# Fitting a nanobody to an Enterobacterales toxin

The target is the toxin of a phage/plasmid maintenance toxin/antidote system from Enterobacterales.

Target sequence: MIFLTANDIAEFNAEIIPNGRPDNSKIEAVASRVLNAHHYDNVDDVYQLAAIYLIAISRGHIFLDGNKRTAFQSMALFLGINGVDLCASNQLEELTVEAAQGKIGVEQITEQLRELTE

Starting nanobody (VHH): EVQLVESGGRLVRTGGSLRLSCAASGFTDSIAIMGWFRQAPGKEREVVAAIFLRPGSATHASFVKGRFTISRDNAKNTVYLQMNSLKPEDTAVYYCAAYDRSRSNSYRMIHYWGQGTQVTVSS

Co-folded model of the target and the binder:
């Protein structure tokens, strides 16, 4: 399984928001949080790890702007590099907004991602 | 259009070494990641290694750590997979893949695939 680095996450935001200056310590914390879930909490489910990326980036106020879009793209890239393609669906946009608002948690996101794969 | 061509797959003995190459043509600055996947008969395709072209960092799947190394030459359009201490379990078709940031349809992230090169490891 391949994980995103802090730089990878920052690069997505830089392409969306050209002058987005990230909080480097917050980005490093996101990258570490996903790795720690895998290594120390034995989370082996690629969908659950993807959900952690989505939550951590969308809620973390890491960037001045583009947090939701960066969160979605990072999650989708993590799934894609690990062999999982998401289906095109309005449900993914709704999922991202609800995750960012704190309305749904890791378990709910994980289950919805499984249903939205090819 | 980006085209990826793998080469270097062949029959090798257990414990042997092999280097795969992936030449990219039509390369653009929007290609952000290149990687290697493999698919053994009856199994799903799995990621082996990836290299993020900016800043050049590489990561490897845990099952190949210490045995396989992805690298990129100075030409920027070719990536390699150095495979050492080969085992029969490494027998698979190996695919080069690329992610193009500009061609993302926000849902499919891997946009370009090569045709594959067969690696066979005999006992």
């Amino acid at each position: 399984m391949i994980f995103l680095t802090a730089n990878d996450i920052a690069e997505f935001n830089a392409e969306i928001i050209p002058n987005g200056r990230p909080d480097n310590s917050k980005i490093e914390a996101v990258a570490s949080r996903v790795l720690n879930a895998h290594h120390y909490d034995n989370v082996d489910d690629v969908y659950q790890l993807a959900a952690i990326y989505l939550i951590a980036i969308s809620r973390g106020h890491i960037f001045l702007d583009g947090n939701k879009r960066t969160a979605f793209q990072s999650m989708a890239l993590f799934l894609g590099i690990n062999g999982v393609d998401l289906c095109a669906s309005n449900q993914l946009e709704e999922l991202t907004v609800e995750a960012a608002q704190g309305k749904i948690g890791v378990e709910q996101i994980t289950e919805q991602l499984r249903e939205l794969t090819e | 259009e980006v085209q990826l061509v793998e080469s270097g797959g062949r029959l090798v003995r257990t414990g042997g070494s092999l280097r795969l190459s992936c030449a990219a043509s039509g390369f653009t600055d929007s290609i952000a990641i290149m990687g290697w996947f493999r698919q053994a008969p009856g199994k799903e395709r799995e990621v082996v290694a990836a290299i993020f072209l900016r800043p050049g960092s590489a990561t490897h799947a845990s099952f190949v750590k210490g045995r396989f190394t992805i690298s990129r030459d100075n030409a920027k359009n070719t990536v390699y997979l150095q495979m050492n201490s080969l085992k029969p379990e490494d027998t698979a078709v190996y695919y080069c893949a690329a992610y193009d940031r500009s061609r993302s349809n926000s849902y499919r992230m891997i946009h370009y695939w090569g045709q594959g090169t067969q690696v066979t490891v005999s006992s």

The site on the toxin has a hydrophobic helical patch formed by F12, A76, L77, G80 and I81. Around it lie the acidic D8, E11 and E15, the N-terminal M1 and I2, and a loop carrying D85, L86 and C87.

All structures here are predicted, and each effect comes from comparing computed interfaces, with nothing measured. Numbering is sequential along each chain and follows no antibody scheme. Each step mutates the working design, meaning the best nanobody so far.

## CDR3 and CDR2 across the site

Problem: Binder Y107 in CDR3 rests against target F72, L86, C87, A88 and L92, with a backbone hydrogen bond to L86. How does Y107->R change binding?

Solution: It erodes predicted binding, and the variant cannot be placed reliably. In the starting pose, a charged side chain may be a poor substitute for a ring among these mostly nonpolar neighbors.

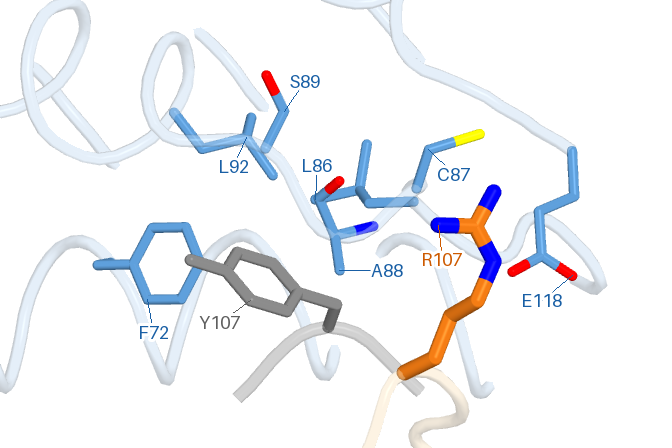
Y107->R is overlaid on the earlier pose near target F72, L86 and L92, with the old side chain gray, the new one orange and target residues blue. In every panel, a dashed line is a polar contact in that particular model; the text follows the consensus of the predictions, so the two can differ.

Problem: Binder T59 in CDR2 touches target I2, while S106 in CDR3 has no steady partner. How does T59->W + S106->F stack up against the working design?

Solution: Far behind it in predicted binding, with no dependable pose. One or both large rings may not fit, but there are no contacts to confirm this.

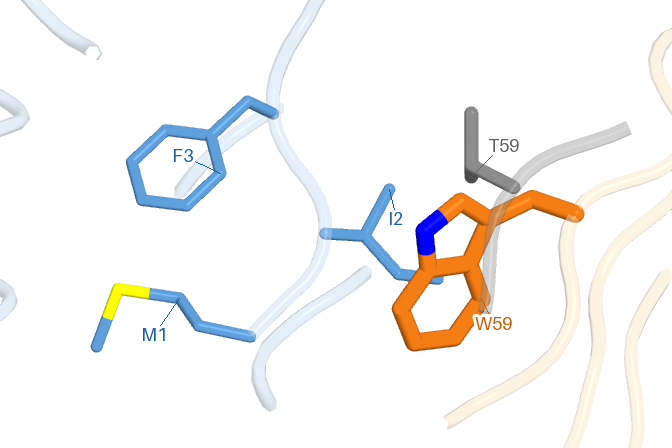
T59->W is shown with target M1, I2 and F3.

Problem: At the same two binder positions, does T59->A + S106->D cost anything in binding?

Solution: No cost; predicted binding holds. Binder A59 still touches target I2 and D106 stays free, suggesting that the threonine hydroxyl is dispensable. As with every tie, the working design stays unchanged.

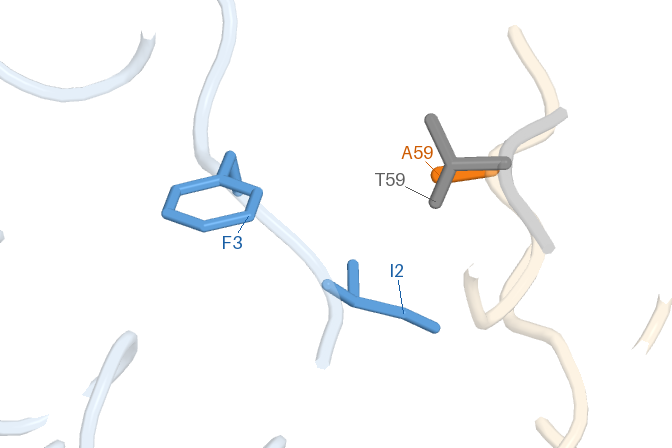
T59->A is shown with target I2 and F3.

Problem: Binder I110 in CDR3 lies against target G80. True or false: I110->W would favor binding.

Solution: True, by prediction, and W110 is carried forward. It hydrogen-bonds to the backbone of target G80 and leans on I81, probably because tryptophan combines a broad nonpolar face with an NH donor. Binder F52 also reaches target I81, and framework A61 and S62 engage target M1. Meanwhile, binder I33 and Y99 leave target L77, and binder F37 leaves target I81.

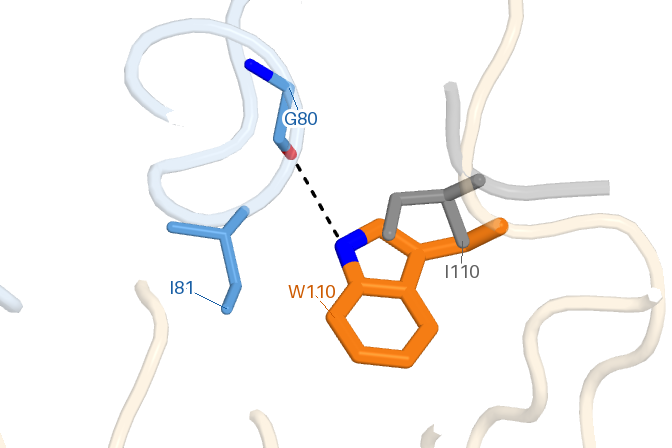
I110->W is shown with target G80 and I81.

Problem: Binder P55 in CDR2 grazes target E11. Binder M109 in CDR3 covers target L77, G80 and I81, its backbone bonded to D85. P55->S + M109->F: keep or toss?

Solution: Keep; predicted binding improves, and both join the working design. Binder S55 hydrogen-bonds to target E11, while F109 retains methionine's contacts and adds target F12. A hydroxyl suits the acid and a ring suits the hydrophobic patch, so either mutation could be responsible.

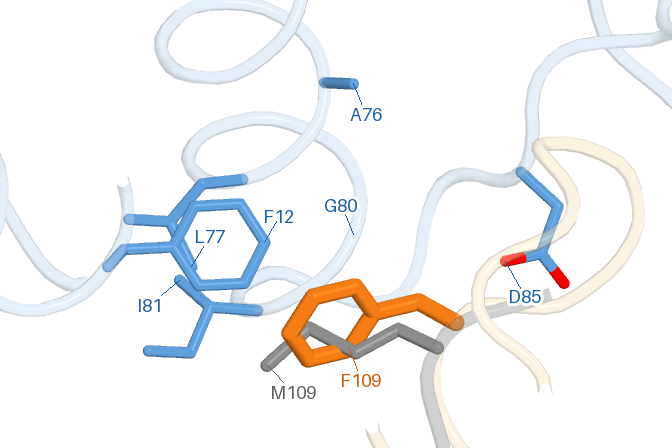
M109->F is shown with target F12, L77, G80 and I81.

## Along the acidic helix and the target's C87 loop

Problem: Binder S55 hydrogen-bonds to target E11, and binder S106 remains unengaged. Is S55->T + S106->T a good or bad idea for binding?

Solution: Neither, really; modelled binding holds steady. Binder T55 only brushes target E11, and T106 finds no partner. A new salt bridge from binder R54 to target E11 may offset the lost bond.

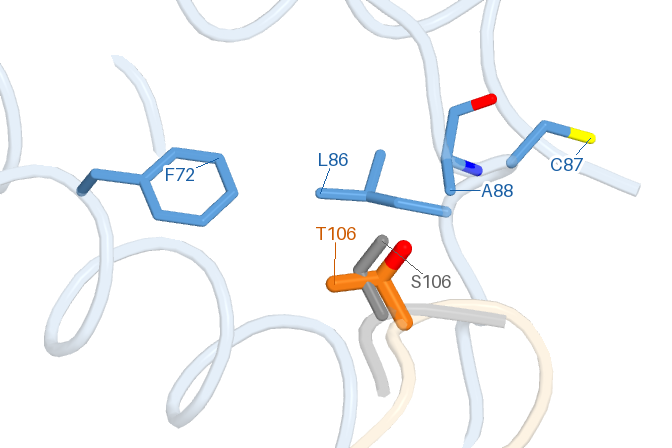
S106->T is shown with target F72, L86, C87 and A88.

Problem: Binder Y99 in CDR3 meets target F12, while Y107 by now only skims target D85, L86 and E118. What does Y99->H + Y107->G do to binding?

Solution: It leaves predicted binding as is. Both new residues make only faint contact, and binder S57 gains a hydrogen bond to target D8. Having lost its original seat, the Y107 ring apparently contributes little.

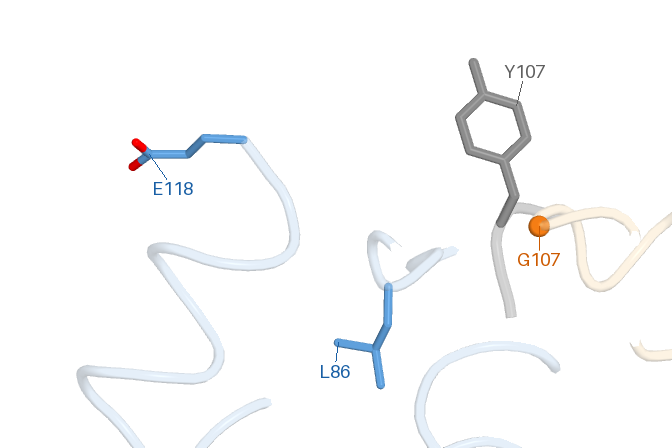
Y107->G is shown with target L86 and E118.

Problem: In CDR2, binder F52 lies against target D8, E11 and F12, and R54 forms a salt bridge with target E15. Where does F52->Y + R54->H stand against the working design?

Solution: Roughly level in predicted binding. Binder Y52 keeps target D8 and E11, H54 has no lasting contact, and W110 adds a bond to the backbone of target I81. The salt bridge seems expendable.

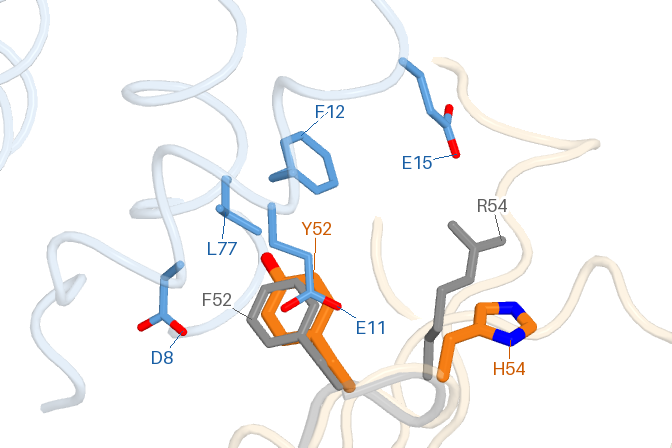
F52->Y + R54->H is shown with target D8, E11, F12 and E15.

## The hydrophobic patch and its rim

Problem: Binder F109 covers target F12, L77, G80 and I81 and bonds to D85 through its backbone. Does F109->V cost any binding?

Solution: No, binding is predicted to hold. Valine gives up target F12 and the D85 bond but keeps L77, G80 and I81, so a smaller nonpolar side chain appears sufficient.

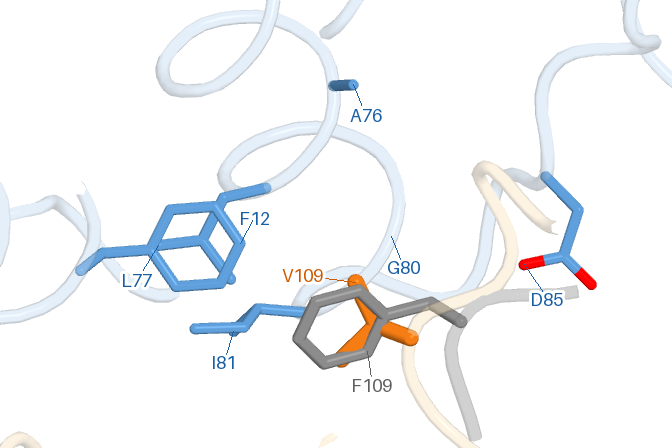
F109->V is shown with target F12, L77, G80 and I81.

Problem: Binder R101 in CDR3 lies along target E15 and forms a salt bridge with it. True or false: R101->I would favor binding.

Solution: False; predicted binding is unaffected. Isoleucine still rests on target E15, and binder S57 bonds to target D8. The charge pair may add little because water competes for both partners.

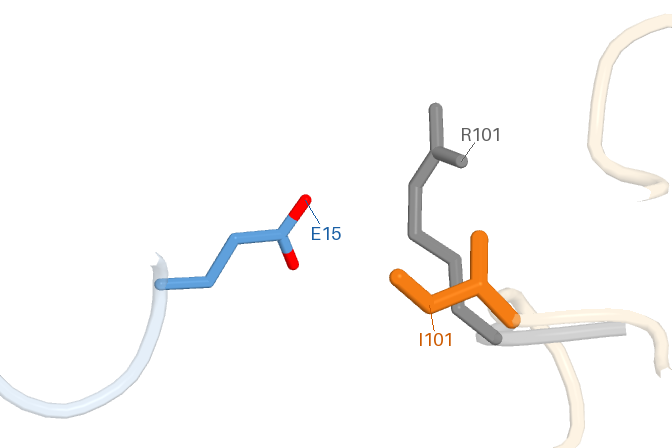
R101->I is shown with target E15.

Problem: Binder A50 in CDR2 touches target I81, and binder S106 has no regular contact. A50->S + S106->D: keep or toss?

Solution: Either, as computed binding is about the same. Binder S50 just grazes target I2 and I81, and D106 stays free. New hydrogen bonds from binder S57 and T59 to target D8 may compensate for the looser packing.

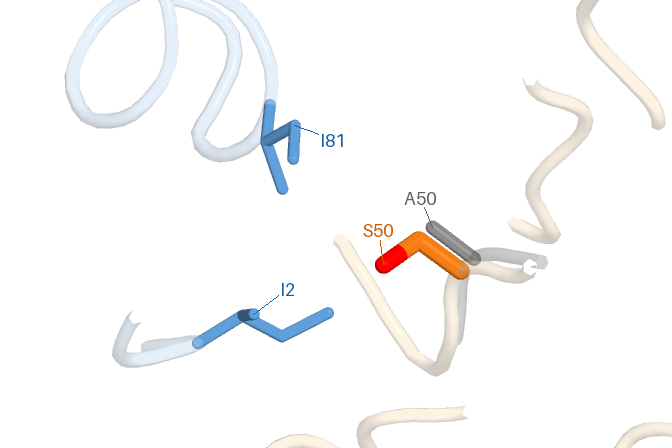
A50->S is shown with target I2 and I81.

Problem: Binder F109 spans target F12, L77, G80 and I81. Is F109->S a good or bad idea?

Solution: Bad idea; predicted binding drops sharply. Serine keeps target G80 and the backbone bond to D85, and even adds another bond to D85, but loses F12, L77 and I81. Since valine is tolerated, the likely cause is lost nonpolar cover over target L77 and I81.

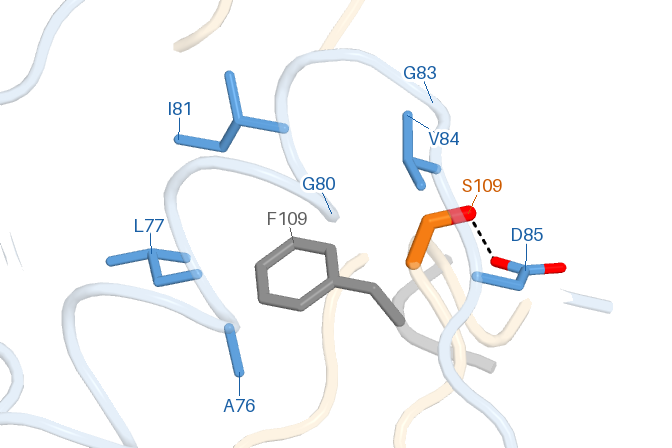
F109->S is shown with target L77, G80, I81 and D85.

Problem: Binder W110 bonds to the backbone of target G80 and leans on I81, while binder S106 is free. How does S106->D + W110->V change binding?

Solution: It erodes predicted binding severely. Binder V110 scarcely reaches target D85, D106 stays free, and framework contacts with target G83 and M1 are lost. Because S106->D appears in two level variants, losing tryptophan is the likelier cause.

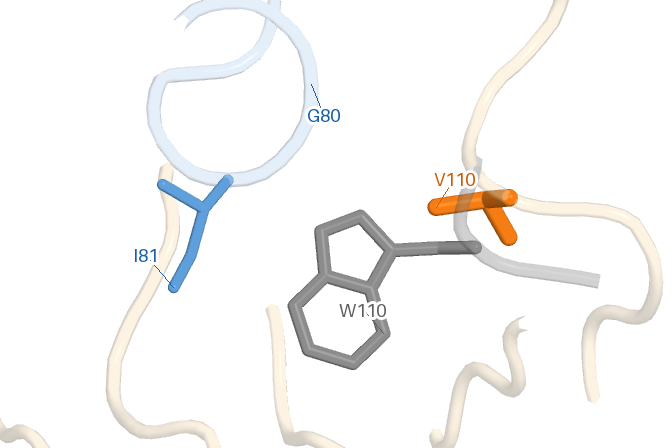
W110->V is shown with target G80 and I81.

Problem: Binder I33 in CDR1 sits against target F12, and binder R101 pairs with target E15. How does I33->Q + R101->Y compare with the working design?

Solution: Behind it in predicted binding. Binder Q33 only skims target F12, L77 and I81, and Y101 hardly meets target E15. A polar amide may suit the hydrophobic patch poorly, though the tyrosine could share the blame.

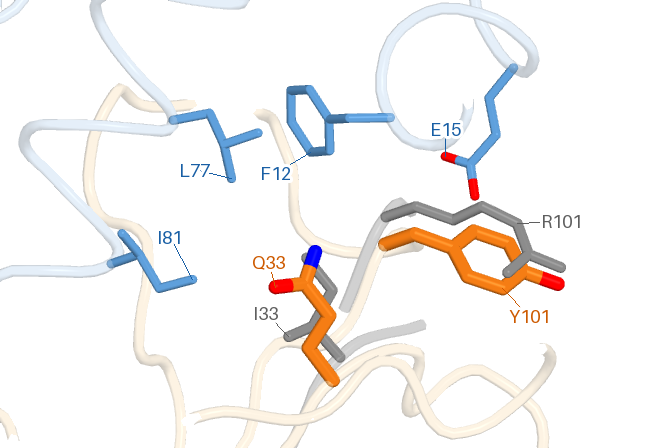
I33->Q + R101->Y is shown with target F12, E15, L77 and I81.

Problem: Binder A50 touches target I81, and binder F109 covers the hydrophobic patch. Is there a binding cost to A50->T + F109->V?

Solution: None is predicted. Binder T50 contacts target I2, and V109 keeps target L77 and G80. Binder W110 gains a bond to the backbone of target I81, perhaps balancing the packing lost there.

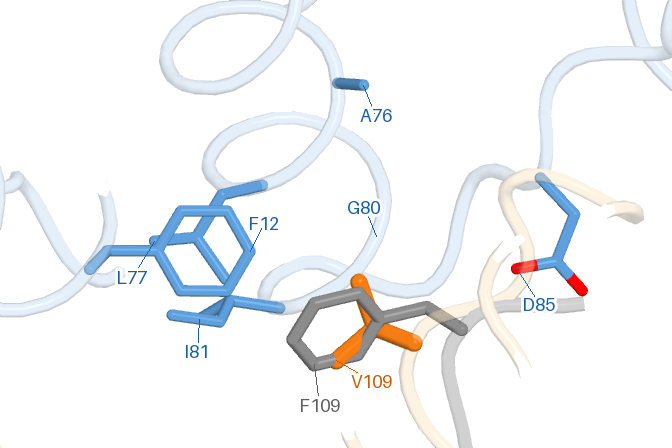
F109->V is shown with target A76, L77, G80 and I81.

## The flanks of the site

Problem: Binder A32 in CDR1 brushes target E15, and binder Y107 lightly touches target D85, L86 and E118. True or false: A32->L + Y107->R would favor binding.

Solution: True; predicted binding improves, and both enter the working design. Binder R107 settles against target C87, S57 bonds to target D8, and L32 has no steady partner. These contacts do not clearly explain the gain or assign it to either mutation. Y107->R may fare differently than in the first step because it no longer replaces a well-packed tyrosine.

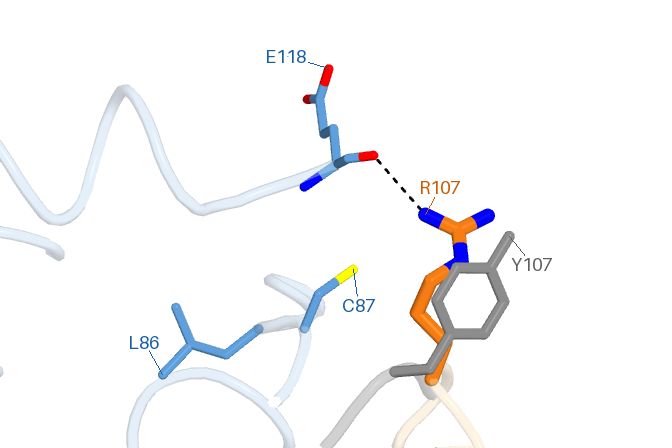
Y107->R is shown with target L86, C87 and E118.

Problem: Binder F52 now contacts target D8, E11 and L77, and binder Y99 rests on target F12. F52->Y + Y99->W: keep or toss?

Solution: Toss; predicted binding worsens. Binder Y52 bonds to the backbone of target D8 and trades L77 for F12, while W99 adds target I16 and binder S57 loses its bond. The larger rings may disturb the fit, but the contacts leave the cause unclear.

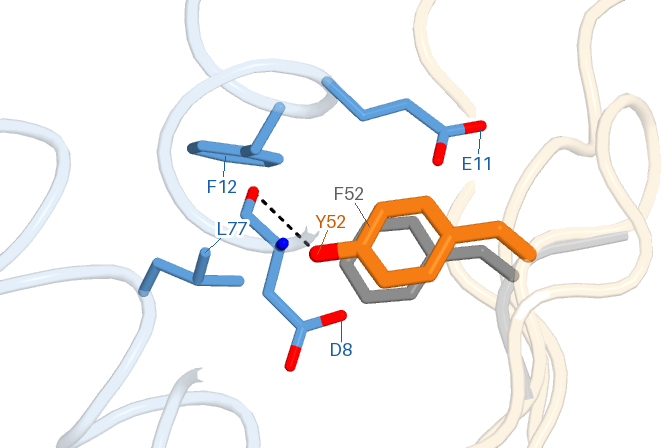
F52->Y is shown with target D8, E11, F12 and L77.

Problem: Binder S57 in CDR2 hydrogen-bonds to target D8, and binder R107 lies against target C87. S57->D + R107->D: good idea or bad?

Solution: Neither; predicted binding holds steady. Binder D57 bonds to target T5 and touches N7, possibly offsetting repulsion from target D8. Binder D107 still meets target C87, suggesting that this position needs no positive charge.

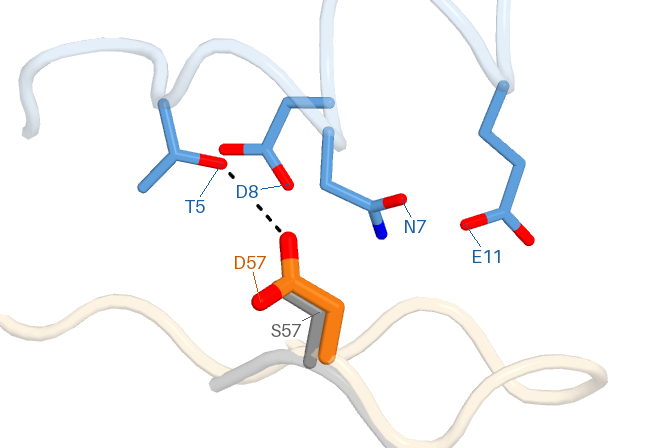
S57->D is shown with target T5, N7, D8 and E11.

## The whole interface

The best design overall carries A32->L + P55->S + Y107->R + M109->F + I110->W. Its interface is confidently modelled, and its predicted binding is far better than that of the start.

Final sequence: EVQLVESGGRLVRTGGSLRLSCAASGFTDSILIMGWFRQAPGKEREVVAAIFLRSGSATHASFVKGRFTISRDNAKNTVYLQMNSLKPEDTAVYYCAAYDRSRSNSRRFWHYWGQGTQVTVSS

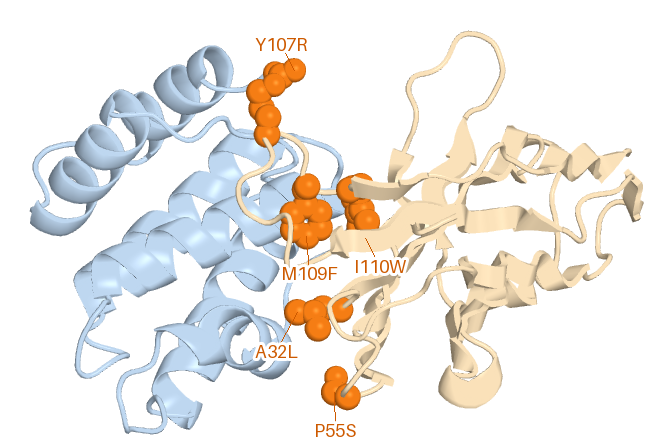
The final complex shows the target in pale blue and the binder in pale orange, with side chains that differ from the start as orange spheres.

The predictions favor a binder whose CDR3 covers target L77, G80 and I81. Binder position 110 does best with tryptophan, which both packs and bonds to the target backbone. Position 109 wants a nonpolar side chain, with phenylalanine and valine about equal.

Around that core, paired mutations give more tentative support to a hydrophobic binder I33 by target F12 and a small hydrogen-bonding S55 by target E11. The salt bridges from binder R54 and R101 each appear replaceable, and the preference at 107 seems to depend on how its loop sits.

The predictions argue against serine at binder position 109 and a small side chain at 110, and they caution against the bulkier pairs tried at 59 and 106 or at 52 and 99. Extra hydrogen bonds are not expected to make up for leaving the hydrophobic patch uncovered.